A surface made largely of loops and short strands sets a binder two chemical tasks at once: to cover exposed hydrophobic side chains, and to find partners for the polar groups that lose their water in the process. The site considered here mixed aromatic rings and prolines with charged residues and accessible backbone. It belonged to the NAD-binding component of a K+ transport system from Desulfobacterales.

The target sequence, possibly a single domain of that protein: MAQVWIIGSGRFGLRAARFLRKDKSRRMDVILVDQDRQSLEKAGSLGCTTVAGDGIDFLFKEMTRTRGPDWVVPAVPVHLAWEWCRLTLGIDRLQTHPLPDDINNCVPHPMRGTDNQVYVSHADFLCPPNCCEPDDKCTVTGQPRKKDMFRLIAELNFPNMLPFVIQSRQLGPGVGGYKPADLYGLMDRISGHTGHCLVATACRCHGVISGGVVK

The starting design, a helical minibinder of 63 residues: SLEELYEIIREGLKKDGIYEDSIEKFVERVKKYSKEVVEKIAEELQSEDGVYSFLNLNFGGSF

Nothing described here was measured; the structures and outcomes all came from computation. In each round, a script mutated the best design so far, called the template. The first template could not be placed on the target with confidence.

Round 1 introduced F59T in the binder's fourth helix, and the ranking stayed about the same. Neither phenylalanine nor the smaller, more polar threonine gave a reliable binding mode, so there were no contacts to compare. The template kept Phe59.

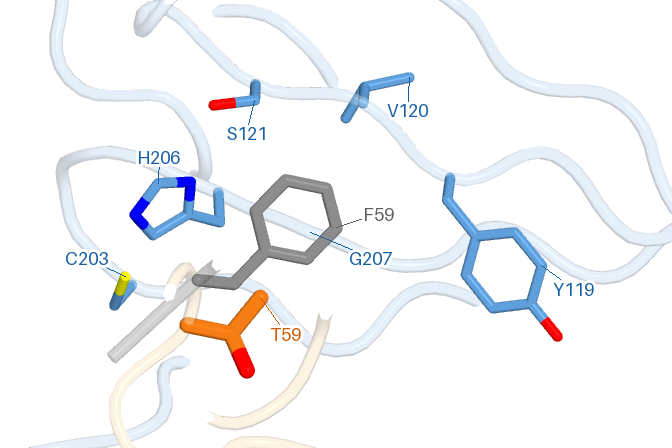
F59T near target Tyr119, Ser121 and His206, with the old side chain in gray, the new one in orange and target residues in blue. The close-ups each come from a single predicted structure, whose polar contacts are dashed; the text counts only contacts that most of the models share.

Round 2 made R29L in the second helix, and the design was predicted to bind more tightly. A defined complex emerged, with binder Leu29 resting against target Asp124, Phe125 and Leu126. Despite the aspartate, this partly hydrophobic loop probably suited a compact nonpolar side chain better than a long, charged one. R29L entered the template.

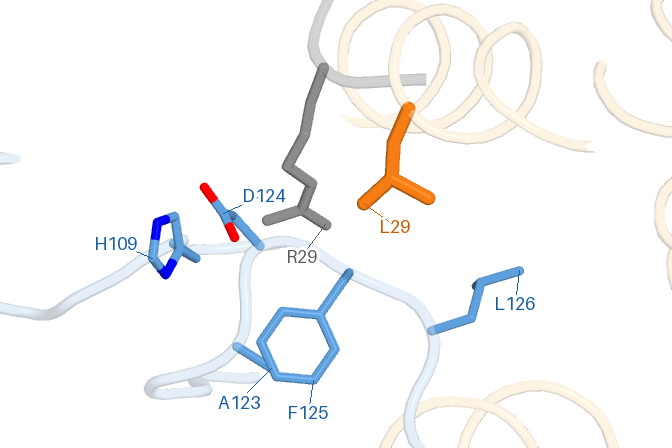
R29L beside target Asp124, Phe125 and Leu126.

Round 3 tested Y33A in a binder loop, and the design ranked lower. Tyr33 had lain against target Leu126 and hydrogen-bonded to its backbone. Alanine has neither the ring nor the hydroxyl, and the binder's placement became uncertain again, suggesting that this loop of the target was an anchor point. Tyr33 stayed.

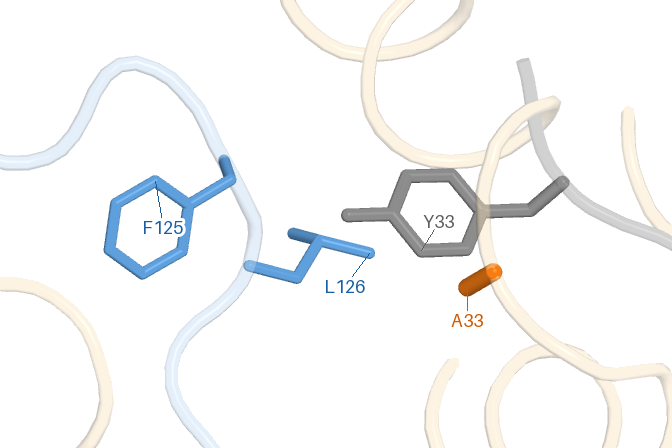
Y33A beside target Phe125 and Leu126.

Round 4 combined L57Y, F59H and F63L, with little change in predicted binding. In the fourth helix, Tyr57 met target Phe12 and Pro129, where leucine had only grazed the surface, while His59 kept target His206 but lost Ser121 and a backbone hydrogen bond. At the binder's tail, Leu63 retained target His206, Gly207 and Val208, added Ala202 and bonded through its backbone to Thr201. Binder Ser62 lost its bond to target Gly176. Gains and losses may have cancelled, and none of the mutations was kept.

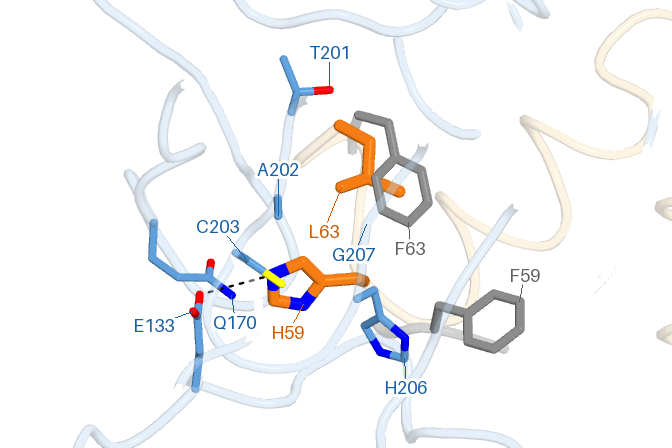
F63L and F59H among target Thr201, Ala202, His206 and Gly207.

Round 5 placed S62F in the tail, and the design ranked about level with the template. Serine had touched target Phe12, Pro74 and Gly176 and made hydrogen bonds with Ser168 and Gly176. Phenylalanine instead lay among target Glu133, Ser168, Gly176, Cys203 and His206, apparently an even trade of polar bonds for bulk. The template was unchanged.

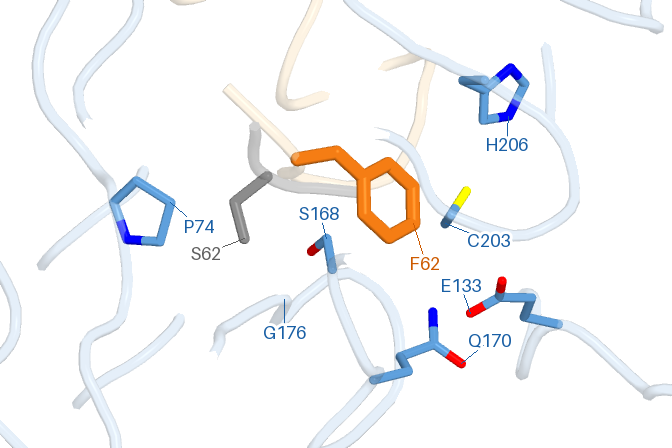
S62F surrounded by target Pro74, Glu133, Ser168, Gly176 and His206.

Round 6 made Y19H in the loop after the first helix, and predicted binding held steady. Both aromatic residues leaned on target Arg112 and shared a backbone-to-backbone hydrogen bond with it, an interaction that needs no particular side chain. Tyr19 remained.

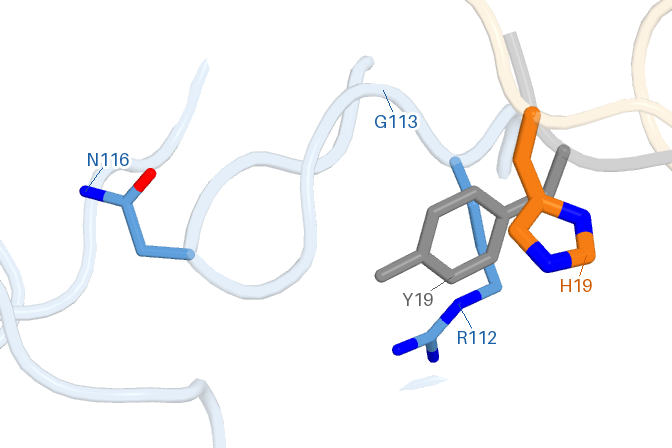
Y19H next to target Arg112, Gly113 and Asn116.

Round 7 brought together D16E, L29R and E44S, and the modelled interface deteriorated. The binder no longer had a dependable position. Its Asp16 had made no lasting contact, but Leu29 had covered the target loop around Phe125, and Glu44 in the third helix had formed a salt bridge with target Arg11. Restoring Arg29 fitted the lesson of round 2, although the mutations could not be judged separately. All were discarded.

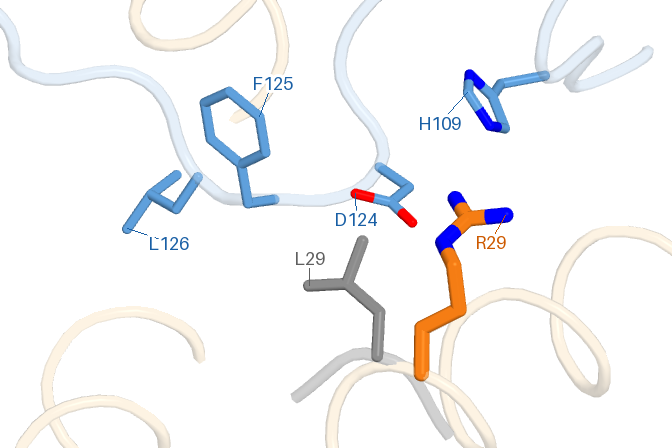
L29R facing target Asp124, Phe125 and Leu126.

Round 8 tried D16V in the first helix, and the design ranked higher. Neither residue touched the target consistently, so direct contacts did not explain the gain. Elsewhere, binder Tyr19, Asp49 and Ser53 picked up target Gly113, Arg11 and Phe12, respectively, while binder Phe59 lost its packing against His206. The mutation may have subtly changed how the binder sat. Val16 joined Leu29 in the template.

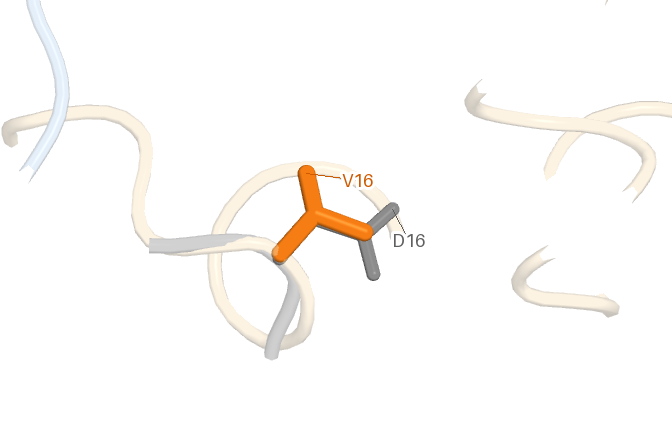
D16V, with no target residue near enough to be drawn.

Round 9 paired Y52R with F59I in the fourth helix, and the modelled interface improved. Arg52 met target Pro77, as tyrosine had. Ile59 kept target Tyr119, gave up Met111 and made its backbone hydrogen bond with His206 instead of Gly207. The whole binder shifted, bringing its Leu13 and Leu55 onto target Met111 and its Asn56 onto Val78, while its Asp49 left Gly10 and Arg11. Better hydrophobic coverage was a plausible cause, but neither mutation could be credited alone. Both were carried forward.

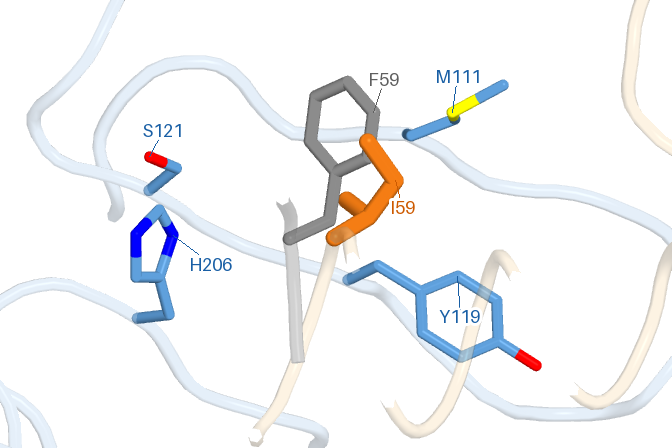
F59I among target Met111, Tyr119, Ser121 and His206.

Round 10 introduced L57Q, and the design was predicted to bind more weakly. Like leucine, glutamine contacted target Phe12 and Ala75, and it even added a hydrogen bond to the backbone of Val76. However, binder Leu13, Asn56 and Gly60 lost interactions with target Met111, Tyr119 and Gly207, respectively. Stripping water from an amide is costly, and the new bond probably failed to repay that cost in nonpolar surroundings. Leu57 was retained.

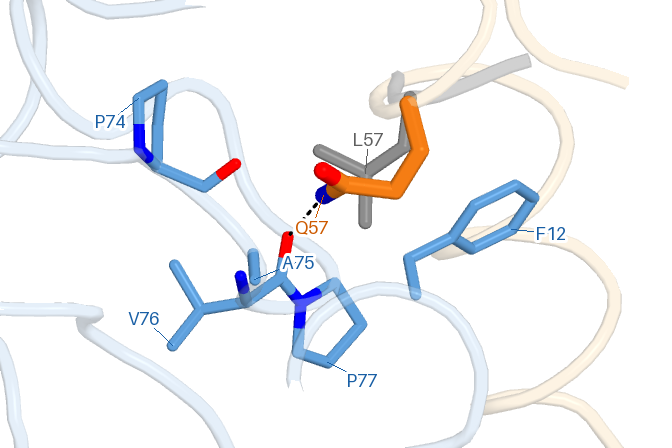
L57Q beside target Phe12, Ala75 and Val76.

Round 11 made F63S, which left the ranking essentially unmoved. In this template, the terminal phenylalanine only brushed target Gln170, so there was apparently little to lose. Serine reached target Phe12, while binder Leu29 slipped off Asp124. The mutation was not adopted.

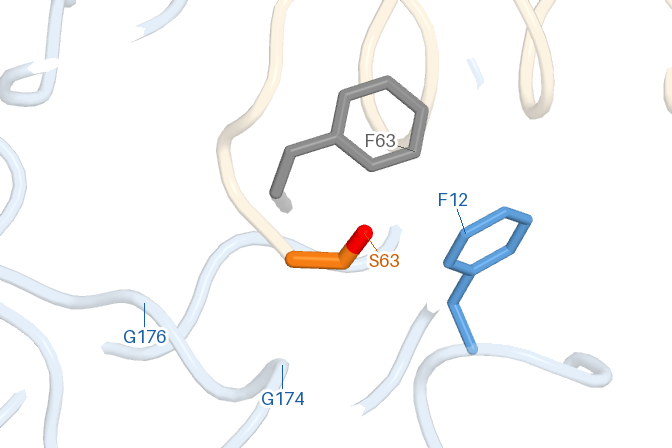
F63S near target Phe12, Gly174 and Gly176, with the old binder overlaid on the new pose.

Round 12 combined Y19D with F63S, and the design ranked far lower. Binder Tyr19 had stretched along target Arg112, Gly113 and Thr114, whereas aspartate scarcely reached Arg112 and lost the backbone bond. Ser63 merely skimmed target Gly174 to Gly176. Since F63S alone had been neutral, the comparison pointed to Y19D, at least in this pairing. An acid near an arginine is no guarantee of a salt bridge, and a ring, whether tyrosine or histidine, seemed to fit better. The template stood.

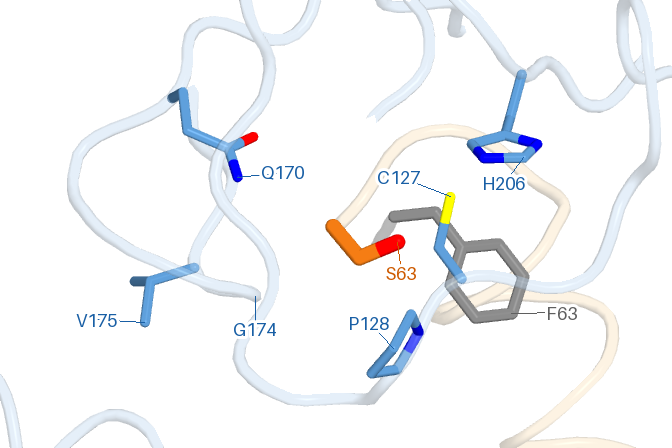
F63S near target Gln170, Gly174 and Val175.

Round 13 tested L13P with F63L, and predicted binding became much weaker. Pro13 lost the contact that leucine had made with target Met111, and binder Gly60 lost its backbone bond to Gly207, although Leu63 settled against target Thr201 to Cys203, Gly207 and Val208. Proline lacks a backbone NH and may have distorted the first helix, but it was never tried alone. Neither mutation was kept.

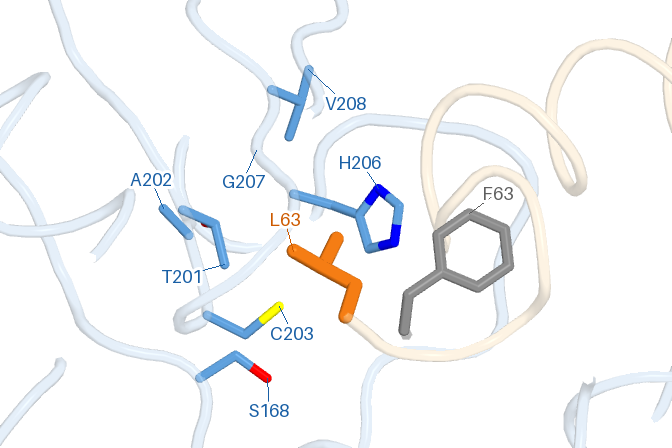
F63L near target Thr201, Ala202, Cys203 and Val208, with the old binder overlaid on the new pose.

Round 14 introduced V37R, N56Q and N58V, and the design was predicted to bind more tightly. Binder position 37 still only grazed target Leu126, though nearby Ile41 gained contact with it. Gln56 preserved asparagine's contacts with target Val78 and Tyr119 and its bond to the His79 backbone. Longer by a methylene, it also lay against Pro77 and His79 and hydrogen-bonded to Gln117 and Tyr119. Binder Val58 gave target Phe12 a nonpolar neighbor in place of an amide. Both changes made chemical sense, but the gain belonged to the set, and all three entered the template.

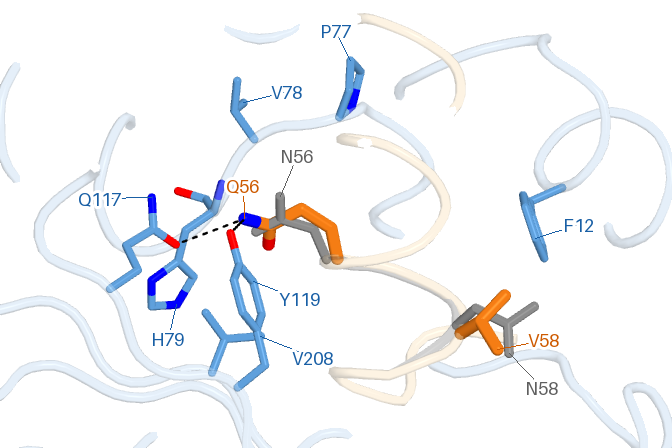
N56Q and N58V with target Phe12, His79, Gln117 and Tyr119.

Round 15 combined Y19E, L57Q and F63S, and the modelled interface deteriorated sharply. Glu19 held on to target Arg112 but lost Gly113 and Thr114. Gln57 kept target Phe12 and traded Ala75 for a bond to the Pro74 backbone, while binder Gln56 let go of His79. In this template, Phe63 had nestled against target Cys127, Pro128, Pro129 and His206, with a backbone bond to Val175; serine moved to Thr201 and Val208. Its earlier neutrality therefore might not have applied, and any of the mutations could have contributed. All were rejected.

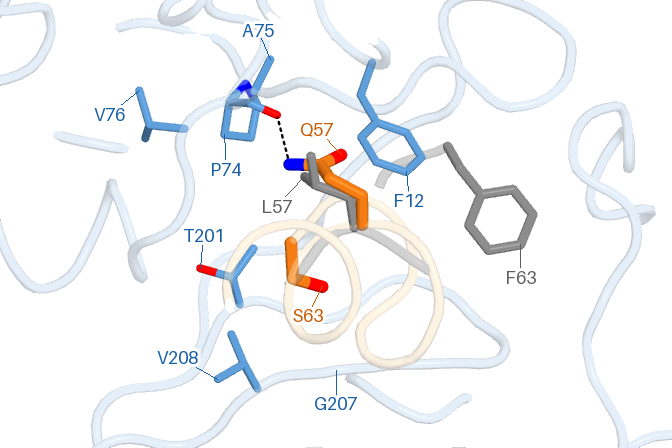
F63S and L57Q near target Phe12, Pro74, Thr201 and Val208, with the old binder overlaid on the new pose.

The best design was the template from round 14, which ranked far higher than the start and had a confidently predicted interface. It carried D16V, R29L, V37R, Y52R, N56Q, N58V and F59I.

Its sequence: SLEELYEIIREGLKKVGIYEDSIEKFVELVKKYSKERVEKIAEELQSEDGVRSFLQLVIGGSF

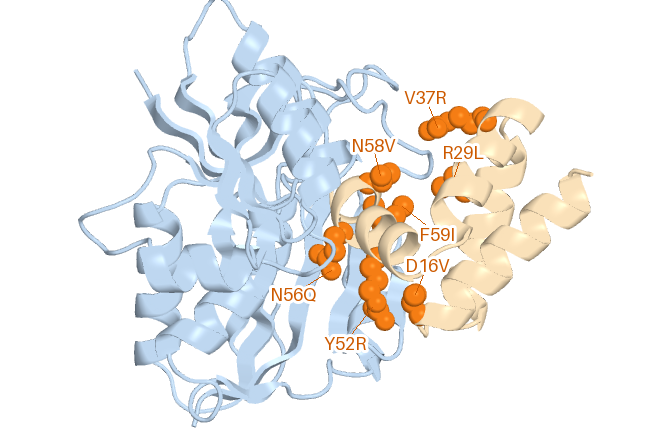
The final complex, with the target in pale blue, the binder in pale orange and side chains that differ from the start as orange spheres.

The predictions favored a binder that covered several hydrophobic patches while satisfying the backbone beside them. At the target loop ending in Leu126, this meant a nonpolar Leu29 and the ring and hydroxyl of Tyr33, supported by Ile41 and Phe54. Along target Arg112 to Thr114, it meant an aromatic residue at binder position 19. Binder Leu13, Phe26, Leu55 and Ile59 gathered around target Met111, Leu57 and Val58 covered target Phe12, and Glu44 paired with target Arg11. The long amide of binder Gln56 reached target His79, Gln117 and Tyr119, though its benefit was seen only in combination. Away from the contacts, valine was preferred to aspartate at binder position 16.

The binder's tail tolerated substitution in earlier templates without any gain. What the predictions disfavored was arginine at binder position 29, alanine at 33 and glutamine at 57, and, most strongly, combinations that put an acid at 19 or a proline at 13 in the first helix.